# Tuning a nanobody against an actinomycete DUF3263 protein

The starting design is a 123-residue nanobody set against a largely helical surface of a DUF3263 domain-containing protein from Actinomycetes.

Target: MTTDGLSEQDLAVLAVERDGWPGPGAKERAIRERLGITPTRYYQLLNALLDDPRALEHDPVTINRLRRLRDERRERR

Starting nanobody: DVQLVESGGGLVQPGGSLRLSCAASGFTSSIYSMGWFRQAPGKEREFIGAIILDFDYIFYAVSVKGRFTISRDNSKNTLYLQMNSLRPEDTAVYYCAAEKGTDSRDRDDYDYWGQGTLVTVSS

Predicted starting complex, target first:
């Protein structure tokens, strides 16, 4: 474990976000195969991680990128 | 505090296409996901598909995957359902729904519902 309080599942979610995917189908398959969960469950976990200071400490590049995307999407609503 | 209004329903022949719209108004910044459901007479409400807004992630029920497409217009707070290759079995009242916050893991916990728009697929 590289960061106190993050589970192996949390770290796997961040790793999927860090990887590049050619499309949403490939990402969905990776979520099911690597984590054994549905994409809906995956996004619930990711949503919690985006505001978790331990996740930001562990992978600031990924978390900051996702927060910027979230902010942009929220401004469009 | 959130209002959803569907439009675009009507009569269409089998094999045809139809595009439904769902206009969202009110306090829309609280919405986590938006989705489409349908209900045929005498049947339970059926999930069609949804978008998780913060992640722009779209997913579909198996029964419509490949034929229906969800999209949205960010500038108009409008969710769309493009329905292609329509079949008589697609005849139903179609509902737009919205889920605020992530206080439940169950996708059938939608907080806001439109009044529905009727789609009839018949020759």
């Amino acid at each position: 474990m590289t960061t106190d309080g993050l589970s192996e599942q949390d770290l796997a979610v961040l790793a999927v976000e860090r990887d590049g995917w050619p499309g949403p189908g490939a990402k969905e398959r990776a979520i099911r195969e690597r984590l054994g969960i549905t994409p809906t469950r995956y996004y619930q976990l990711l949503n919690a991680l985006l505001d978790d200071p331990r996740a930001l400490e562990h992978d600031p590049v990924t978390i900051n990128r996702l927060r910027r995307l979230r902010d942009e999407r929220r401004e469009r609503r | 505090d959130v209002q959803l209004v569907e439009s675009g329903g009507g009569l269409v022949q089998p094999g045809g296409s139809l595009r439904l719209s769902c206009a969202a108004s009110g306090f829309t910044s609280s919405i986590y996901s938006m989705g489409w459901f349908r209900q045929a007479p005498g049947k339970e409400r059926e999930f069609i598909g949804a978008i998780i807004l913060d992640f722009d992630y779209i997913f579909y029920a198996v029964s419509v995957k490949g034929r229906f497409t969800i999209s949205r217009d960010n500038s108009k707070n409008t969710l769309y359902l493009q329905m292609n290759s329509l079949r008589p079995e697609d005849t139903a009242v179609y509902y737009c729904a919205a889920e605020k916050g992530t206080d439940s893991r169950d996708r059938d916990d939608y907080d806001y519902w439109g009044q529905g728009t009727l789609v009839t697929v018949s020759s």

Numbering runs sequentially along each chain, with no antibody scheme. All structures and binding effects here come from computation, and none is an experimental measurement.

CDR2 makes most of the contact. Its Ile52, Phe55 and Tyr57 gather around target Tyr43, with Phe55 also reaching Leu46, Asn47 and Leu50, and Tyr57 reaching Pro39. At the target's basic C-terminal end, binder Asp54 forms salt bridges with Arg74 and Arg77, and binder Leu53 leans on Arg77. From CDR1, Tyr32 rests on target Asn47, and Ile31 makes a backbone hydrogen bond to Arg77.

Each round mutates the reference, meaning the best design so far, and is judged against it.

## Round 1: Y57S

Tyr57, which lies against target Pro39 and Tyr43, is cut down to serine. Predicted affinity decreases, and the starting design remains the reference. The variant cannot be placed reliably on the target, plausibly because serine keeps a hydroxyl but loses the ring that covered those residues.

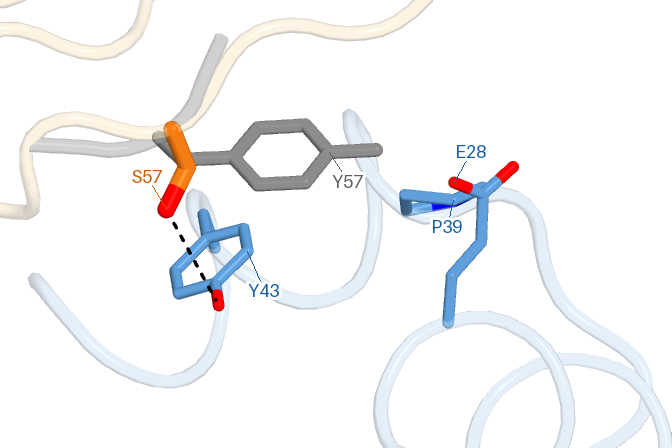
Y57S beside target Glu28, Pro39 and Tyr43, with the old side chain in gray, the new one in orange and target residues in blue. Here and below, any dashes link polar atoms that lie close in one sampled model; the description keeps to bonds found in a majority of the models.

## Round 2: I52T and F55W

Two neighbours of target Tyr43 change together: Ile52, and Phe55, which also touches Leu46, Asn47 and Leu50. The double mutant is predicted to bind more weakly and is dropped. Its pose is uncertain. Threonine offers less nonpolar surface and tryptophan needs more room, so either could be responsible.

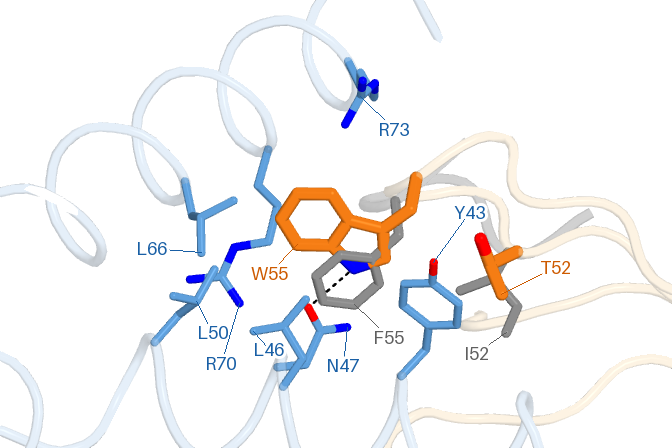
I52T and F55W with nearby target residues, including Tyr43, Leu46, Asn47 and Leu50.

## Round 3: I58T

Ile58 in CDR2, which has no steady contact with the target, becomes threonine. The modelled interaction gets much stronger, and I58T enters the reference.

Thr58 makes no steady contact either, although Thr102 in CDR3 now settles against target Gln44. A more polar, still β-branched residue may alter how the loops sit, but the contacts alone do not account for so large a gain.

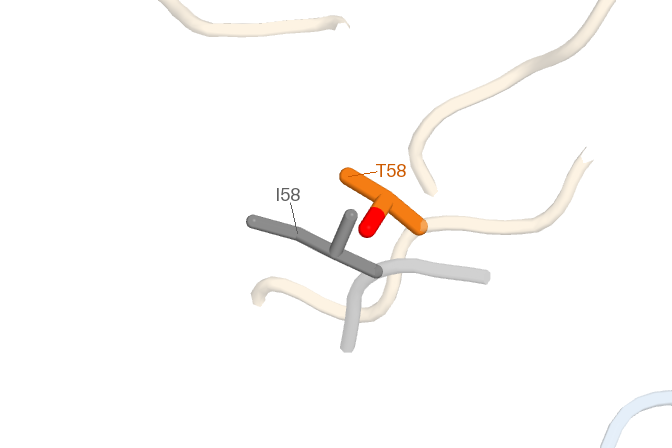
I58T, with no target residue close enough to be drawn.

## Round 4: G101L

Leucine replaces Gly101, a CDR3 residue without a persistent target contact. Predicted affinity decreases sharply, so glycine stays.

Leu101 only grazes target Asn47, and the pose shifts. Binder Tyr32 leaves Asn47 for Tyr43 and the Gln44 backbone, while binder Thr102 loses a backbone hydrogen bond to Gln44. The loop may need glycine's small size or conformational freedom.

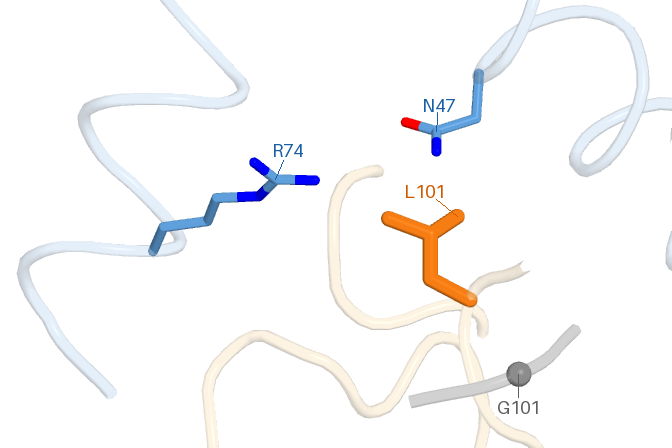
G101L near target Asn47 and Arg74.

## Round 5: R105S

Arg105, also in CDR3 and without a regular partner on the target, becomes serine. This variant is predicted to bind far more weakly and is set aside. No dependable pose emerges, and since the arginine had no steady contact to lose, the interface offers no direct explanation.

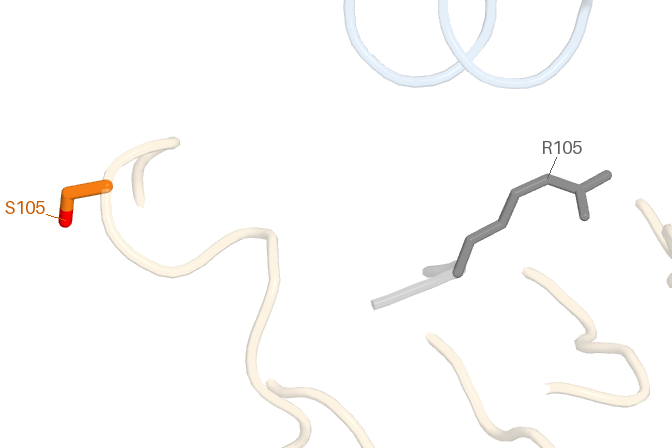
R105S laid onto the earlier design's pose, with no target residue near enough to be drawn.

## Round 6: Y32F and R105S

R105S is now paired with removal of the hydroxyl from Tyr32, the CDR1 residue resting on target Asn47. Predicted affinity increases, and both mutations are carried forward.

Phe32 spans target Tyr43, Gln44 and Asn47, while Ser105 finds no steady partner. Binder Thr28 and Phe55 gain backbone hydrogen bonds to Arg77 and Arg73 respectively, and binder Ile52 reaches Thr40. In exchange, binder Tyr57 loses contacts with Glu28, and binder Phe59 leaves Thr40. Since R105S alone fares badly, Y32F is the likelier source of the gain, perhaps because the ring seats better without its hydroxyl, although it is not tested alone.

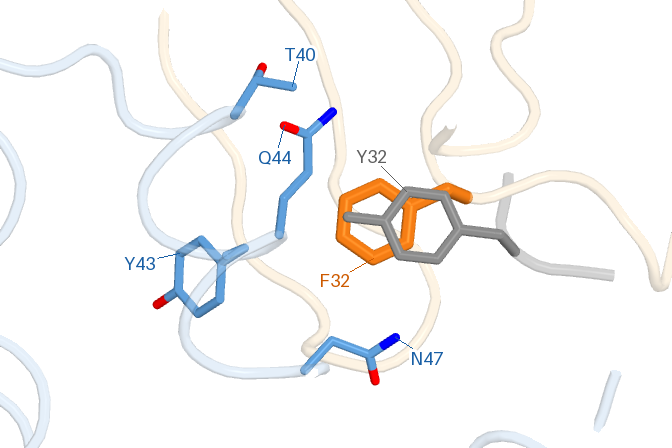
Y32F among target Thr40, Tyr43, Gln44 and Asn47.

## Round 7: T58I and G101L

Thr58 reverts to isoleucine and Gly101 becomes leucine; in the current reference they just brush target Pro24 and Gln44 respectively. The modelled interaction gets weaker, and neither is kept. Ile58 still skims Pro24, and Leu101 lies against target Asn47. The loss agrees with rounds 3 and 4, but cannot be divided between the mutations.

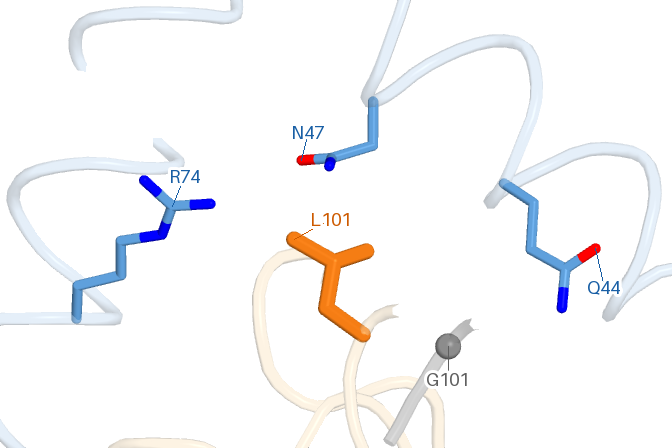
G101L with target Gln44, Asn47 and Arg74.

## Round 8: Y57G

Glycine replaces Tyr57, which by now touches target Pro24, Lys27, Pro39 and Tyr43 and hydrogen bonds to the backbone of Pro24 and Glu28. There is a large decrease in predicted affinity, and the reference stands.

Gly57 holds no steady contact. A new salt bridge from binder Asp56 to Arg73 and contact between binder Phe59 and Glu28 do not make up the loss. Together with Y57S, this suggests that the large aromatic side chain anchors this edge of the interface.

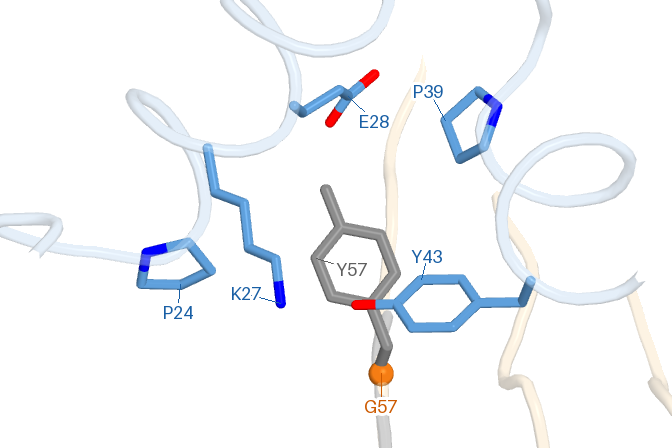
Y57G with target Pro24, Lys27, Glu28, Pro39 and Tyr43.

## Round 9: I52R

Ile52, tucked against target Thr40 and Tyr43, becomes arginine. The nanobody is predicted to bind much more weakly, and the mutation is discarded. The complex has no well-defined pose. A long, charged side chain is probably hard to accommodate where a compact hydrophobic one sat.

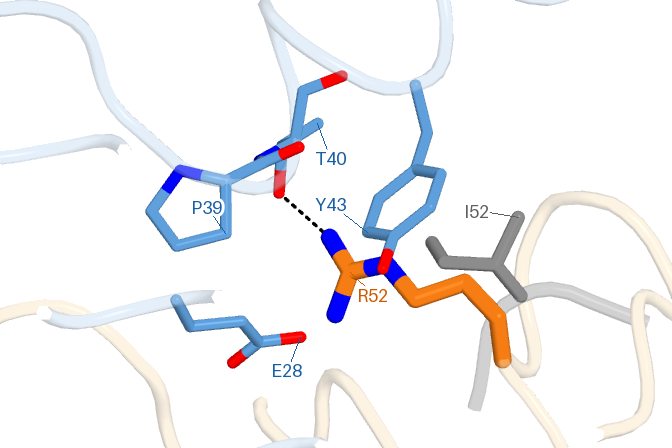
I52R near target Glu28, Pro39, Thr40 and Tyr43.

## Round 10: E99L

Glu99 in CDR3, which hydrogen bonds to target Gln44, becomes leucine. The variant is predicted to bind more tightly and becomes the reference.

Leu99 makes only glancing contact with target Thr40 and Gln44, and the backbone hydrogen bond from binder Phe55 to Arg73 disappears. New contacts therefore explain little. One possibility is that stripping water from the carboxylate cost more than its hydrogen bond returned.

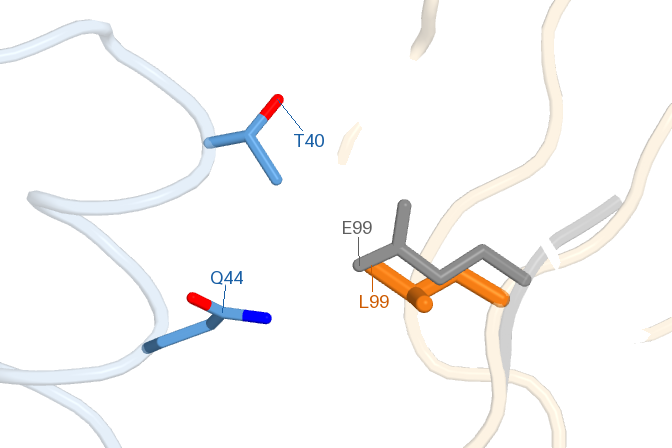
E99L beside target Thr40 and Gln44.

## Round 11: T102W

Tryptophan takes the place of Thr102, which has no steady target contact in this reference. Predicted affinity decreases, so threonine is retained. Trp102 does reach target Gln44 and Leu45, but fitting such a bulky ring into CDR3 may cost more than the added surface is worth.

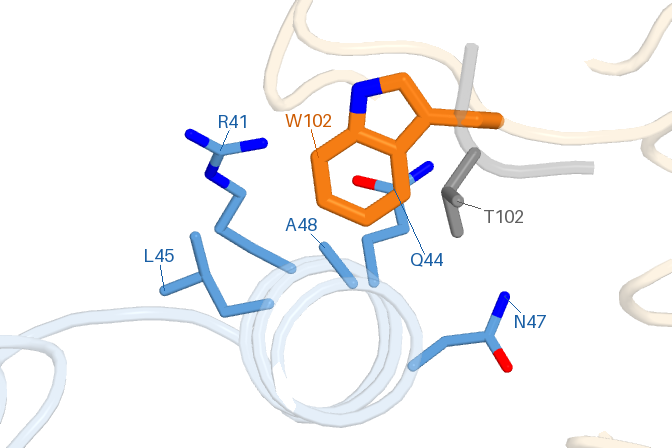
T102W with target Arg41, Gln44, Leu45, Asn47 and Ala48.

## Round 12: F32L

Phe32, lying across target Tyr43, Gln44 and Asn47, becomes leucine. The modelled interaction gets much weaker, and phenylalanine stays.

Leu32 touches the same residues, but binder Tyr57 loses its hold on Lys27, Pro39 and the Glu28 backbone. A flat ring at position 32 may help orient the whole nanobody in a way that a branched aliphatic group cannot.

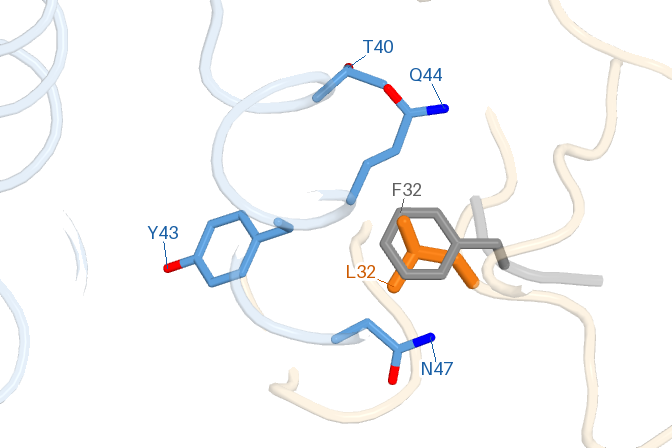
F32L among target Thr40, Tyr43, Gln44 and Asn47.

## Round 13: T102S

Thr102, still without a regular target partner, loses its methyl group to become serine. Predicted affinity is essentially unchanged, and the reference keeps threonine. Ser102 touches target Asn47 and hydrogen bonds to it, but that bond may simply replace one to water, for little net benefit.

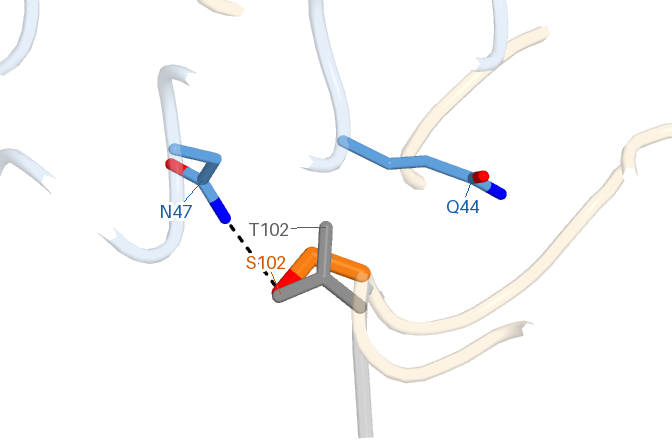
T102S beside target Gln44 and Asn47.

## Round 14: I31Y

Ile31 in CDR1, whose backbone hydrogen bonds to target Arg77, becomes tyrosine. The mutant is predicted to bind far more weakly and is not kept. The hydrogen bond survives, and binder Ser29 adds another to Arg77, so the contacts leave this loss unexplained.

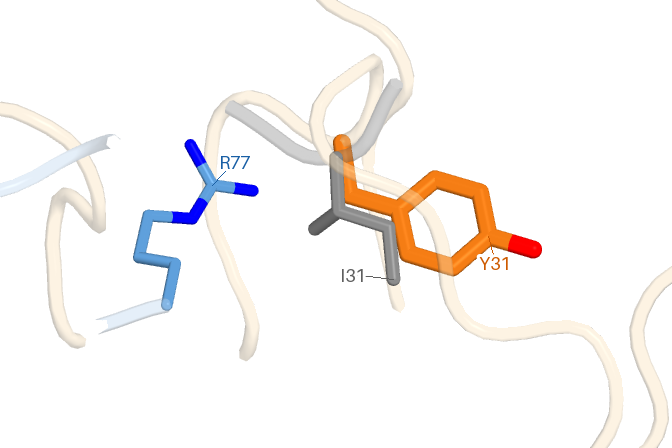
I31Y next to target Arg77.

## Round 15: I52M

Methionine is substituted for Ile52, the CDR2 residue against target Thr40 and Tyr43. The modelled interaction gets weaker, leaving the reference as it is. Met52 has the same partners and is also nonpolar, which points to shape: the stiffer, β-branched isoleucine probably fits with less loss of freedom.

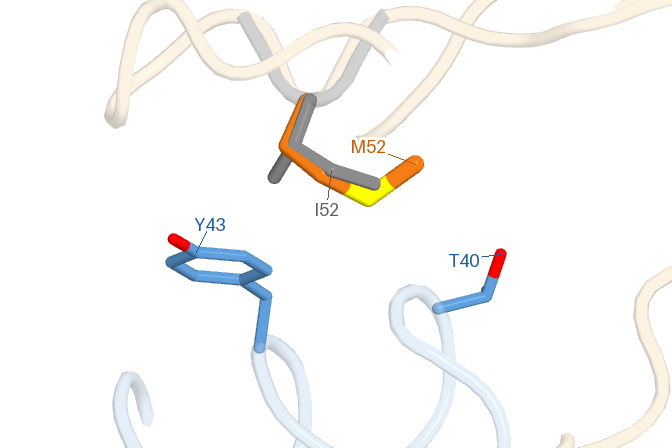
I52M against target Thr40 and Tyr43.

## Round 16: F59I

Phe59 in CDR2, which rests on target Pro39, becomes isoleucine. Predicted affinity decreases steeply, and the mutation is dropped.

Ile59 contacts target Pro39 and Thr40, but binder Tyr57 lets go of Pro24 and Lys27 while gaining a hydrogen bond to Glu28. Aromatic rings stack well on proline, and this one may also help position Tyr57.

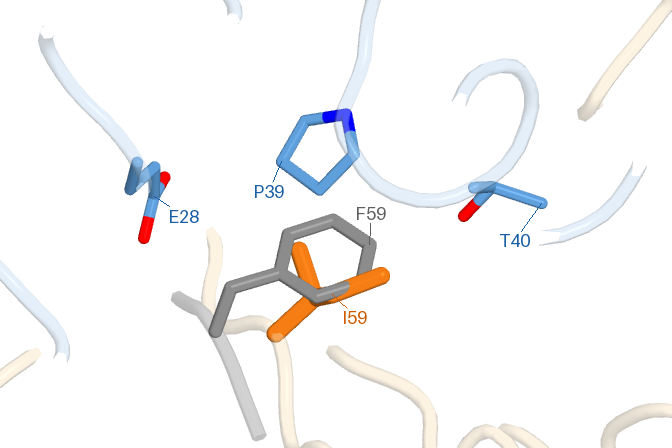
F59I near target Glu28, Pro39 and Thr40.

## Round 17: I52Y

Ile52, still against target Thr40 and Tyr43, is exchanged for tyrosine. This design is predicted to bind much more weakly, so isoleucine remains.

Tyr52 keeps both partners, reaches target Pro39 and hydrogen bonds to Thr40. Meanwhile binder Tyr57 loses Pro39 and the Glu28 backbone, and binder Thr28 loses its bond to Arg77. The larger ring seems to win its contacts at the expense of Tyr57.

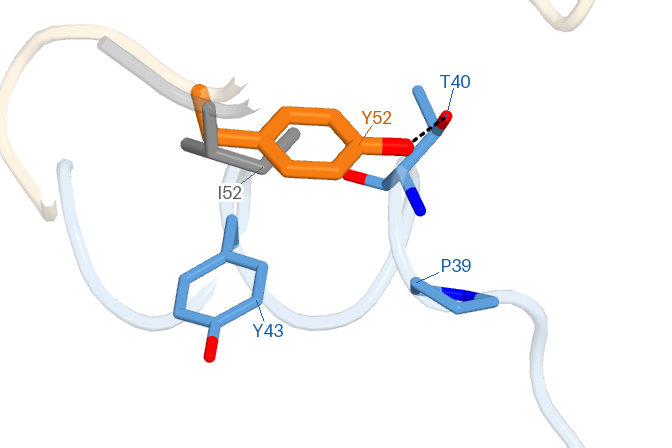
I52Y with target Pro39, Thr40 and Tyr43.

## Round 18: F59N

Asparagine replaces the Phe59 ring that sits on target Pro39. The modelled interaction gets far weaker, and the reference is unchanged.

Asn59 hardly reaches target Pro39 and Thr40, and binder Tyr57 again parts from Pro24 and Lys27. A polar and a nonpolar replacement thus have similar consequences, suggesting that the ring itself matters.

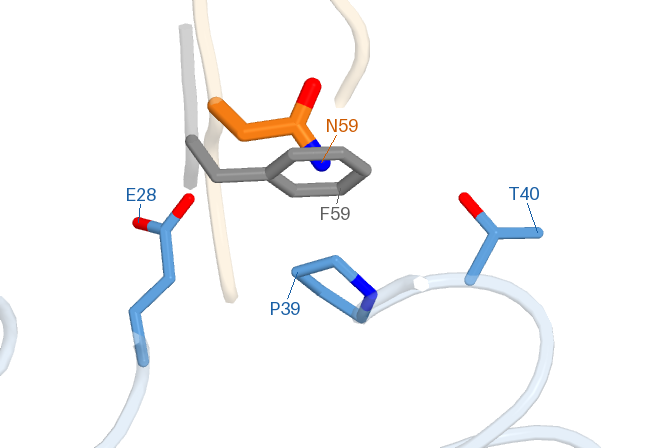
F59N near target Glu28, Pro39 and Thr40.

## The resulting design

The best design is the reference set in round 10, carrying Y32F, I58T, E99L and R105S. It is predicted to bind much more tightly than the starting nanobody, and its interface is modelled with confidence.

Final nanobody: DVQLVESGGGLVQPGGSLRLSCAASGFTSSIFSMGWFRQAPGKEREFIGAIILDFDYTFYAVSVKGRFTISRDNSKNTLYLQMNSLRPEDTAVYYCAALKGTDSSDRDDYDYWGQGTLVTVSS

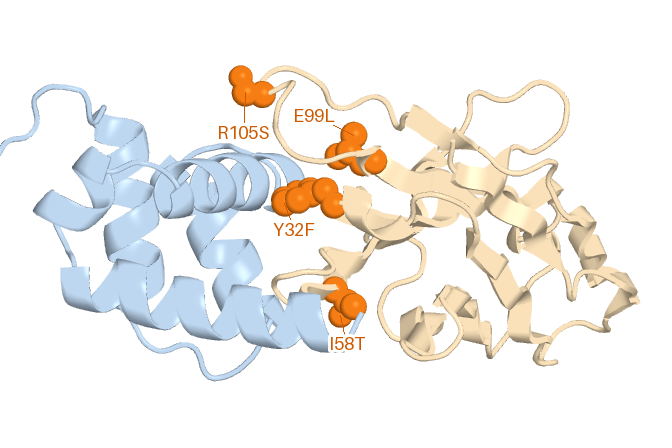
The whole final complex, with the target in pale blue, the binder in pale orange and the side chains that differ from the start as orange spheres.

## What this target wants from a binder

The predictions favor a closely fitted, largely aromatic cluster around target Tyr43. On the binder, that means phenylalanine at 32, compact isoleucine at 52, tyrosine at 57 reaching toward target Pro24 and Glu28, and phenylalanine at 59 on target Pro39. Binder Phe55 extends the cluster to Leu46 and Leu50, while binder Asp54 supplies a negative charge for Arg74 and Arg77. Neither is mutated alone, so their importance is inferred mainly from the structure. The backbones of binder Thr28 and Ile31 also hold Arg77.

Around this core, the predictions favor binder Ile31, Thr58, Leu99 and Gly101, with a small hydroxyl side chain at 102. Ser105 is supported only in company with Phe32. They disfavor removing the rings at 32, 57 or 59, putting longer or charged side chains at 52, and adding bulk at 31, 101 or 102. Extra contacts alone are a poor guide to predicted affinity, especially when Tyr57 loses its own in the exchange.